Designing a minibinder against a T9SS type A sorting domain-containing protein

A surface of strands and loops poses a mixed chemical problem: a helical binder must cover nonpolar side chains while finding partners for the charges and backbone groups it takes out of water. Here that surface belongs to a T9SS type A sorting domain-containing protein from Lewinellaceae.

Target sequence: MKTSLFTLCLLFCLFSTNAAANTPVEDPQEPLIVRSYLVTDGLEITLANLEKTRTTLKLENLDQEKVVYSDIVRNHNGYSYNLNLNKLPKGRYLLSVTKNNTVRQQVILIADHGVMCSEWK

Starting binder, 93 residues: EEEEEEEDNEELLKEIKKELKRNMRRVGINVEEVEEKLERYIRLGRKSKAMREILKDNRRQLRESEDDPEEIRRILKGALLALEEEAKRIEAQ

Folding the sequences together gives this model.
Amino acid sequence: MKTSLFTLCLLFCLFSTNAAANTPVEDPQEPLIVRSYLVTDGLEITLANLEKTRTTLKLENLDQEKVVYSDIVRNHNGYSYNLNLNKLPKGRYLLSVTKNNTVRQQVILIADHGVMCSEWK
Amino acid sequence: EEEEEEEDNEELLKEIKKELKRNMRRVGINVEEVEEKLERYIRLGRKSKAMREILKDNRRQLRESEDDPEEIRRILKGALLALEEEAKRIEAQ
């Protein structure tokens, strides 16, 4: 009985340590750099620190739950997109950029009075 | 790194600067507006391997896209952001 209890304590400590070590770390220097700028008729999205890694850009209509644009960039350290928003229905959109385990996201509202962008998260 | 490699890097960086400027003119990017930034990035490329690799990658990608002005423009706009962020990282050390 006493020997079994001691063994259980050691295993519990190891389990707790492993769980903390697996939490993704958001690097203060932002391992995936994203910038967006409103331009005439659309949005310019510029990406950096891609490290030539496969990076996915996706625009989803949140009200319809439908992906309306998707692209993949490879073998670049930086790259820029121009998205034409004129033909998209008014509503809420989620712009996502994914590099490995890092995801950056921005909400875009297309409304009668213009386009508004949230901060990148 | 040896002196011979430093001389090769200097010549490479001069060529990259020239090729960046030529391609910016081709796609309507105002070179005068970014000239000071370009000089800074080239200067940092003498000291930083990471900066040199970004510059070398940009050169290769522009050469591979020579017949596609819209792709050249996408590459160059991405490059300006990537170079600026790397420059900030180097200068913050």
């Amino acid at each position: 009985m006493k020997t079994s209890l001691f063994t259980l304590c050691l295993l519990f400590c190891l389990f707790s340590t492993n769980a903390a070590a697996n939490t993704p770390v958001e690097d203060p220097q932002e391992p995936l750099i994203v910038r967006s700028y409103l331009v005439t008729d659309g949005l310019e999205i510029t990406l950096a620190n891609l490290e030539k890694t496969r990076t996915t850009l996706k625009l989803e209509n949140l009200d319809q739950e439908k992906v309306v644009y998707s692209d993949i960039v490879r073998n670049h350290n930086g790259y820029s997109y121009n998205l034409n928003l004129n033909k998209l229905p008014k509503g809420r959109y989620l712009l996502s950029v994914t590099k490995n385990n890092t995801v950056r996201q921005q909400v875009i509202l297309i409304a009668d009075h213009g386009v508004m962008c949230s901060e990148w998260k | 790194e040896e002196e011979e490699e430093e001389e090769d890097n200097e010549e490479l960086l001069k060529e990259i600067k020239k090729e960046l400027k030529r391609n910016m003119r081709r796609v309507g990017i105002n070179v005068e507006e970014v000239e000071e930034k370009l000089e800074r990035y080239i200067r940092l490329g003498r000291k930083s391997k990471a900066m040199r690799e970004i510059l070398k990658d940009n050169r290769r990608q522009l050469r591979e896209s020579e017949d596609d002005p819209e792709e050249i423009r996408r590459i160059l706009k991405g490059a300006l952001l990537a170079l600026e962020e790397e420059a900030k990282r180097i200068e913050a050390q």

All structures and effects described here are computed, and none has been confirmed by experiment. Each candidate is built from and compared with the template, the best design so far.

1. The edit D57Q replaces a helix 3 aspartate that forms a salt bridge with target K52 and a hydrogen bond to target N77. Predicted affinity declines sharply. Glutamine still lies against K52 but makes neither polar contact, suggesting that a longer, neutral side chain cannot stand in for the carboxylate.

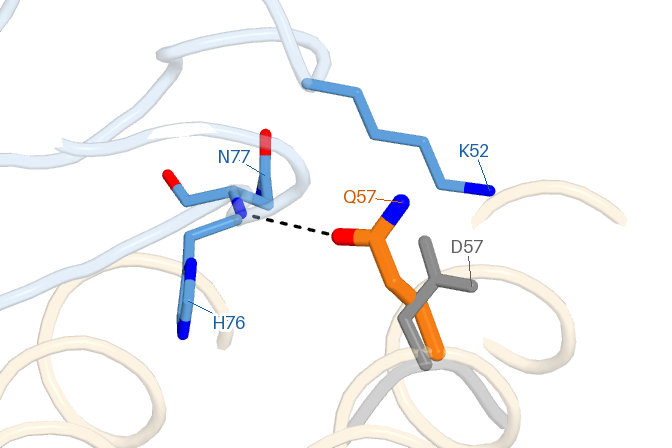
D57Q beside target K52, H76 and N77, with the old side chain gray, the new one orange and target residues blue. In every panel, a dashed line is a polar contact in that particular model; the text goes by what most predictions agree on, which may be fewer bonds.

2. D57Y puts an aromatic ring in place of the same partner of target K52 and N77. The computed effect on binding is strongly unfavorable. Tyrosine touches target K52 and N75 and hydrogen-bonds to the N75 backbone, while binder R60 no longer sits near the like charge of K52. These gains apparently cannot repay the lost salt bridge.

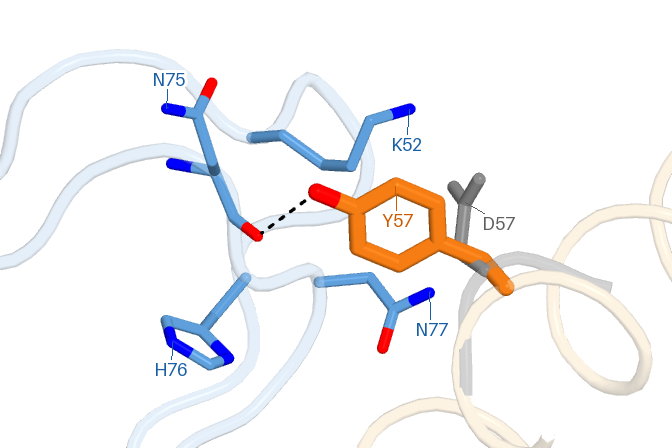
D57Y with target K52, N75, H76 and N77.

3. This candidate combines E53Q in helix 3 with E85V and E86Q in helix 4. Of the three glutamates, only E85 has steady contacts, resting on target I33 and pairing with target R35. The modeled complex suggests tighter binding, and this becomes the template. V85 meets target I33 and L50, Q86 also reaches L50, and Q53 has no steady partner. Binder N58 and A82 now engage target N77 as D57 releases it, and binder R89 pairs with target E30. Covering nonpolar surface with uncharged side chains may help, but no single edit can take the credit.

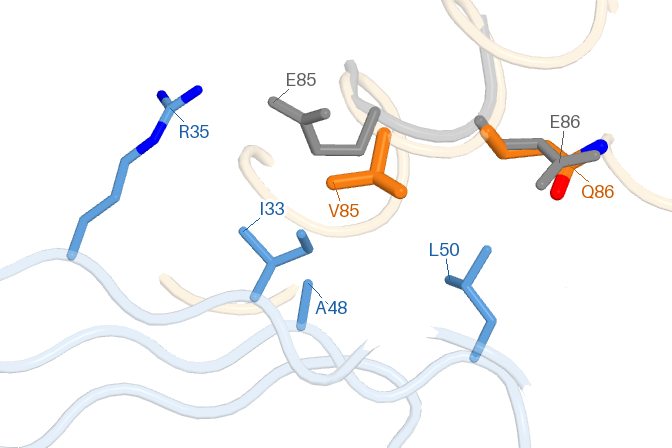
E85V and E86Q with target I33, R35, A48 and L50.

4. Q86N shortens the glutamine lying against target L50. Predicted affinity falls. Asparagine still touches L50, so the contacts alone do not explain the loss.

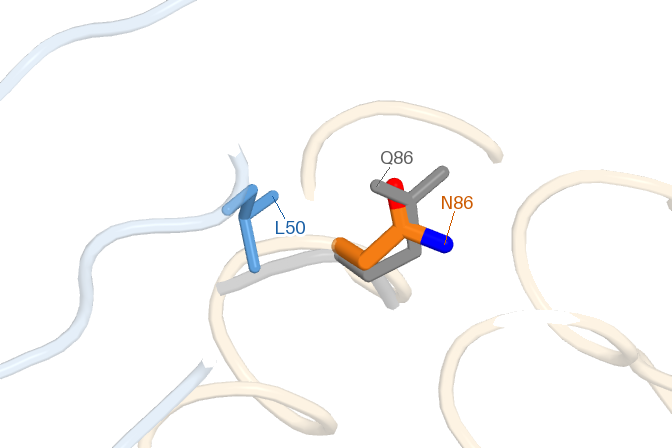
Q86N beside target L50.

5. Q86Y exchanges that same neighbor of target L50 for a bulky ring. The expected effect is highly unfavorable. Contact with L50 again survives. Glutamine may offer a fit that both a shorter and a larger side chain miss.

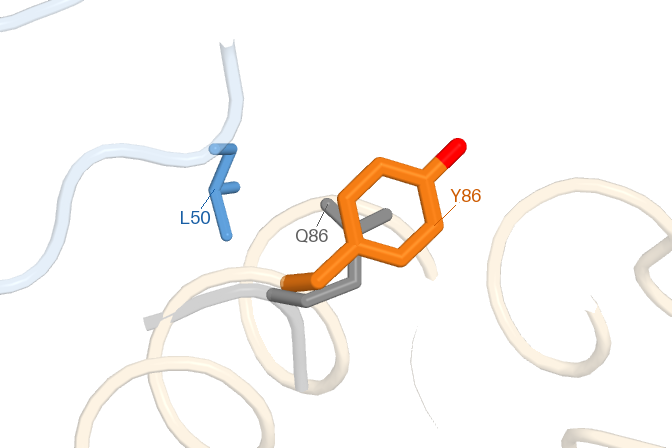
Q86Y beside target L50.

6. Q61N shortens a helix 3 amide that hydrogen-bonds to the backbone of target N75 and leans on target H76. Modeled binding tightens, and the edit enters the template. Asparagine keeps both contacts, so the gain has no obvious structural cause. Perhaps the shorter chain gives up less freedom on binding.

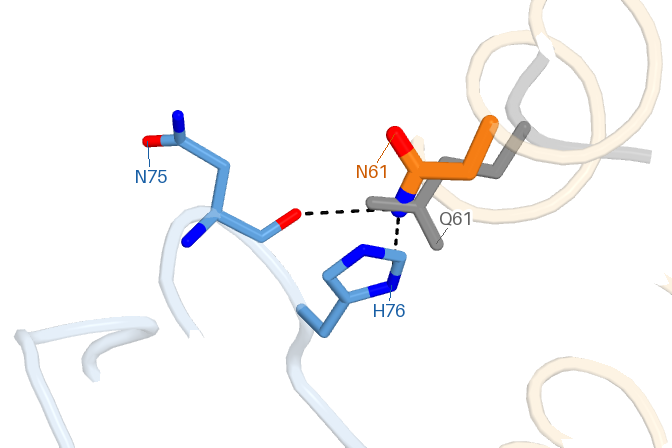
Q61N with target N75 and H76.

7. N61D, L81V and R89E come together. In the template, N61 contacts target N75 and H76, L81 in helix 4 covers target R35, T46, L47 and A48, and R89 pairs with target E30. Predicted affinity drops steeply. D61 bonds to H76 instead of the N75 backbone, V81 keeps only T46 and A48, and E89 loses the salt bridge. Although binder V85 gains contact with target L50, reduced packing at 81 and the new negative charges could each be costly.

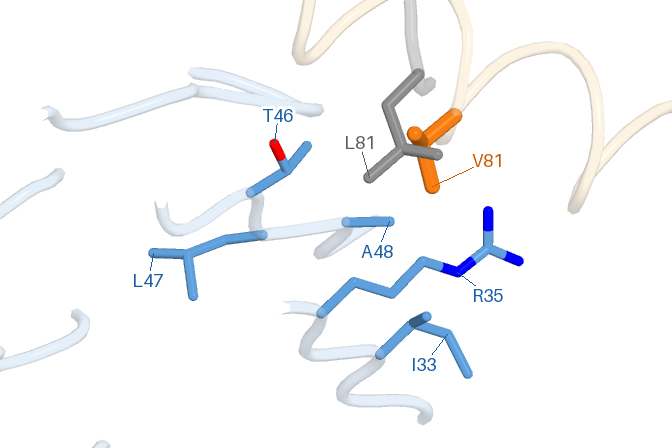
L81V with target I33, R35, T46, L47 and A48.

8. Here N61D accompanies R74K and V85D. N61 meets target N75 and H76, R74 in helix 4 hydrogen-bonds to target Y79 and the S80 backbone, and V85 covers target I33. The computed effect is very unfavorable. The binder shifts, D61 bonds to the backbone of target N77, and K74 loses the bond to Y79. The salt bridge from binder D57 to target K52 also disappears, as do the contacts of binder N58 and A82 with N77. Placing charged D85 against nonpolar I33 is one plausible cost among several.

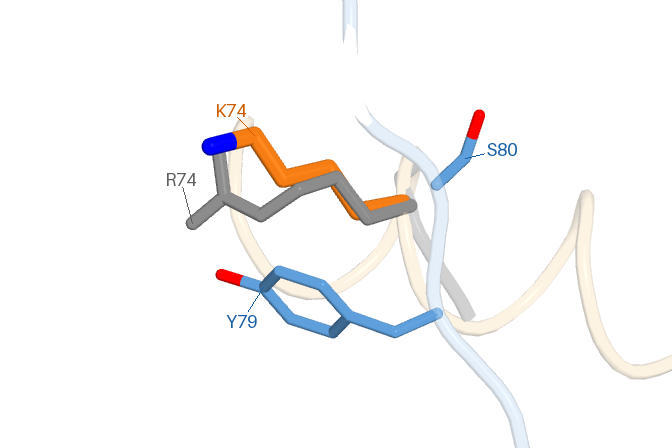
R74K with target Y79 and S80, the old binder superimposed on the new pose.

9. D57Y returns in the current template, where the aspartate pairs with target K52 but has no bond to target N77. The model suggests looser binding. Tyrosine again touches K52 and bonds to the backbone of target N75. With no N77 bond to lose, the missing charge pair is the likely cause.

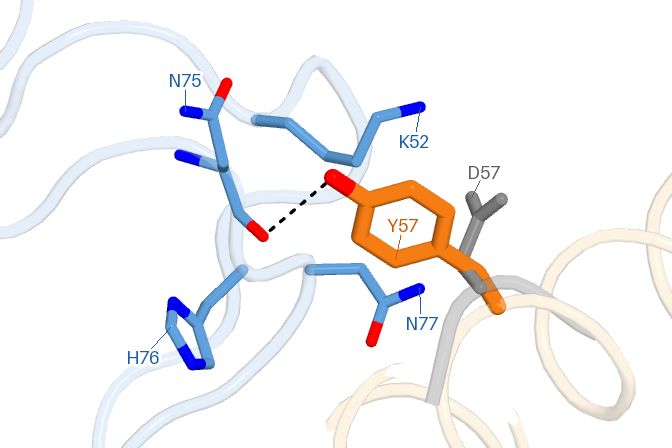
D57Y near target K52, N75, H76 and N77.

10. N58T replaces a helix 3 asparagine that hydrogen-bonds to target N77. Predicted affinity declines. Threonine only grazes N77, and although binder I54 picks up packing and a backbone hydrogen bond there, these seem not to make up for the amide.

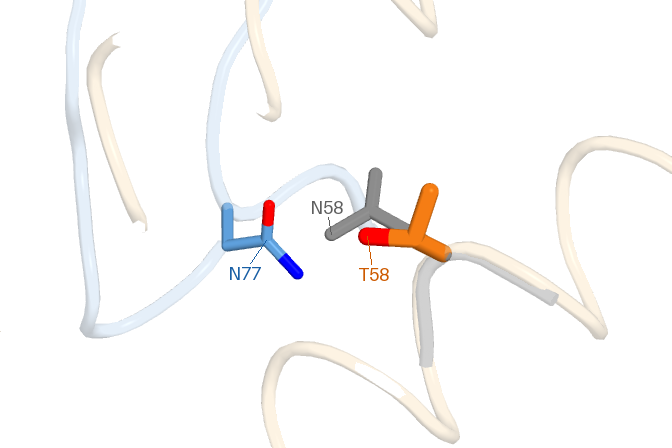
N58T beside target N77.

11. I75V trims a helix 4 isoleucine resting on target H76. The computed effect is essentially null, and the template keeps isoleucine. Valine merely brushes target H76, G78 and Y79, which suggests that the fuller contact contributes little.

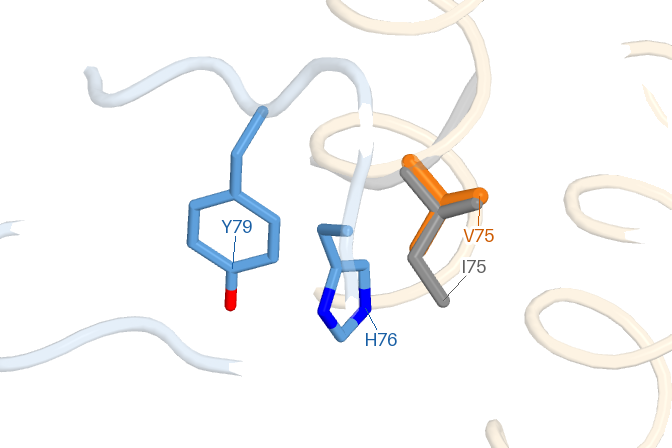
I75V with target H76 and Y79.

12. I54L, R60Q and E71D are combined. I54 lightly touches target L50 and N77, R60 sits near the like charge of target K52, and E71 both lies against and hydrogen-bonds to target Y79. Modeled binding loosens greatly. L54 makes fuller contact and Q60 removes the apparent repulsion, but D71 keeps only its hydrogen bond, and binder N61 loses its bond to the target N75 backbone. These losses may outweigh the gains, though the edits cannot be separated.

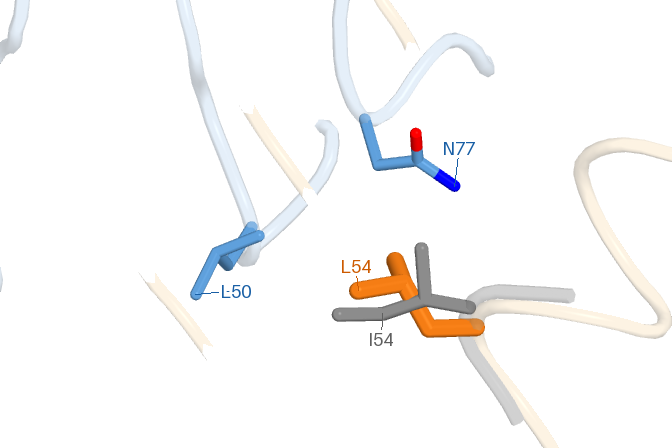
I54L with target L50 and N77.

13. I54L now joins D57S and Q86I. In the template, I54 skims target L50 and N77, D57 pairs with target K52, and Q86 only just reaches L50. Predicted affinity decreases. L54 and I86 both settle against L50, L54 adds a backbone hydrogen bond with N77, and S57 hydrogen-bonds to K52. Loss of the salt bridge is a likely contributor, as with every other replacement of D57.

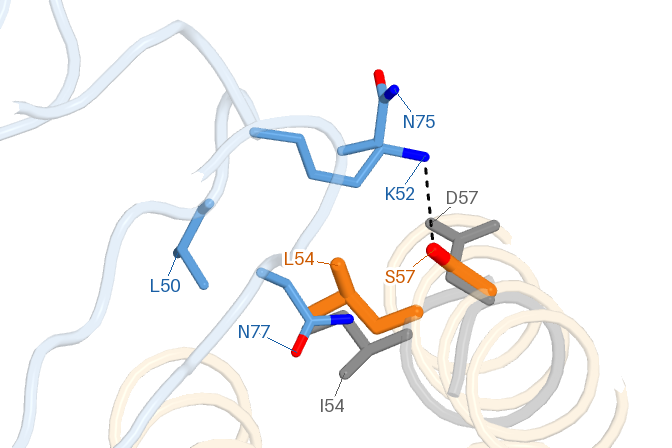
D57S and I54L with target L50, K52, N75 and N77.

14. R74Y replaces the arginine that lies along target Y79 and S80 and hydrogen-bonds to Y79. The expected effect is strongly unfavorable. Tyrosine keeps the packing and the backbone-to-backbone bond with S80, and even reaches target Y81, but loses the bond to Y79. Lysine in candidate 8 loses it too, so arginine's long reach and hydrogen-bonding tip probably matter.

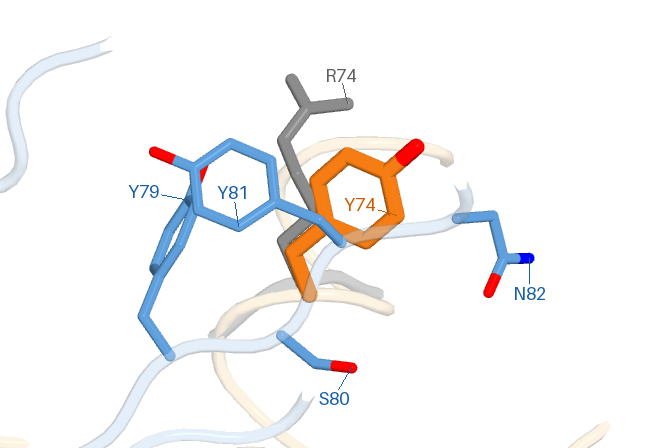
R74Y with target Y79, S80, Y81 and N82.

15. L81I substitutes an isomer for the leucine covering target R35, T46, L47 and A48. The modeled complex suggests much weaker binding. Isoleucine retains only T46. Like valine in candidate 7, it branches next to the backbone and seems unable to spread across this patch, so shape appears to count as well as hydrophobicity.

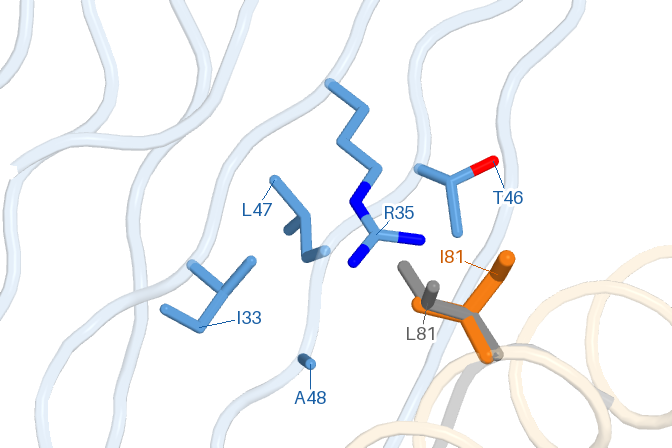
L81I with target I33, R35, T46, L47 and A48.

16. G78S adds a side chain to a helix 4 glycine that lightly touches the target's T46, L47, G78, Y79 and S80. Predicted affinity falls sharply. The variant cannot be placed reliably on the target, so its contacts are unknown. The helix may approach the strands too closely to admit even serine.

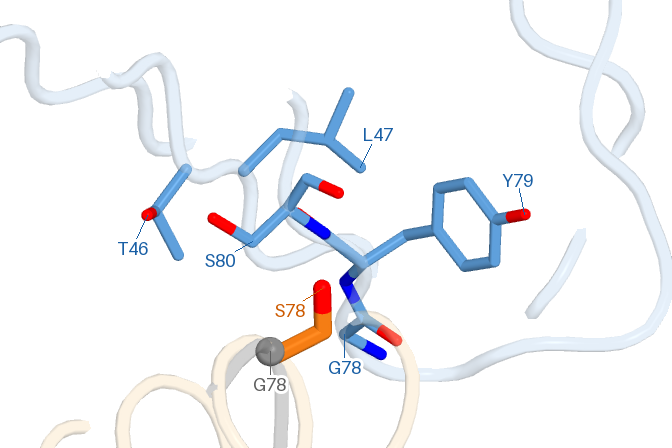
Binder G78S, superimposed on the earlier design's pose, with target T46, L47, G78, Y79 and S80.

The best design overall is candidate 6, which carries E53Q, Q61N, E85V and E86Q. It is predicted to bind better than the starting design, with a confidently modeled interface.

Final sequence: EEEEEEEDNEELLKEIKKELKRNMRRVGINVEEVEEKLERYIRLGRKSKAMRQILKDNRRNLRESEDDPEEIRRILKGALLALEVQAKRIEAQ

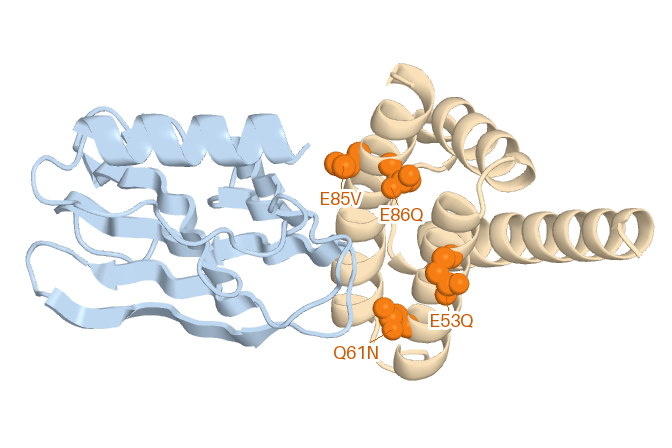
The final complex, with the target pale blue, the binder pale orange and side chains that differ from the start as orange spheres.

Against this target, the predictions favor a close-fitting helix 4, with glycine at binder position 78, leucine at 81 across the target strands, and arginine at 74 bonded to target Y79. They also favor valine at 85 and glutamine at 86 near target I33 and L50, though that gain comes jointly with E53Q. Binder E71 adds a bond to Y79, while K77 and R89 pair with target E44 and E30, but none of these is tested alone.

On helix 3, the predictions favor short polar side chains facing the target loops: aspartate at 57 for target K52, asparagine at 58 for target N77, and asparagine at 61 for the target N75 backbone. Binder position 75 accepts either isoleucine or valine. The changes to avoid are removing the charge at 57, branching near the backbone at 58 or 81, placing tyrosine at 74 or 86, shortening 86, and adding a side chain at 78.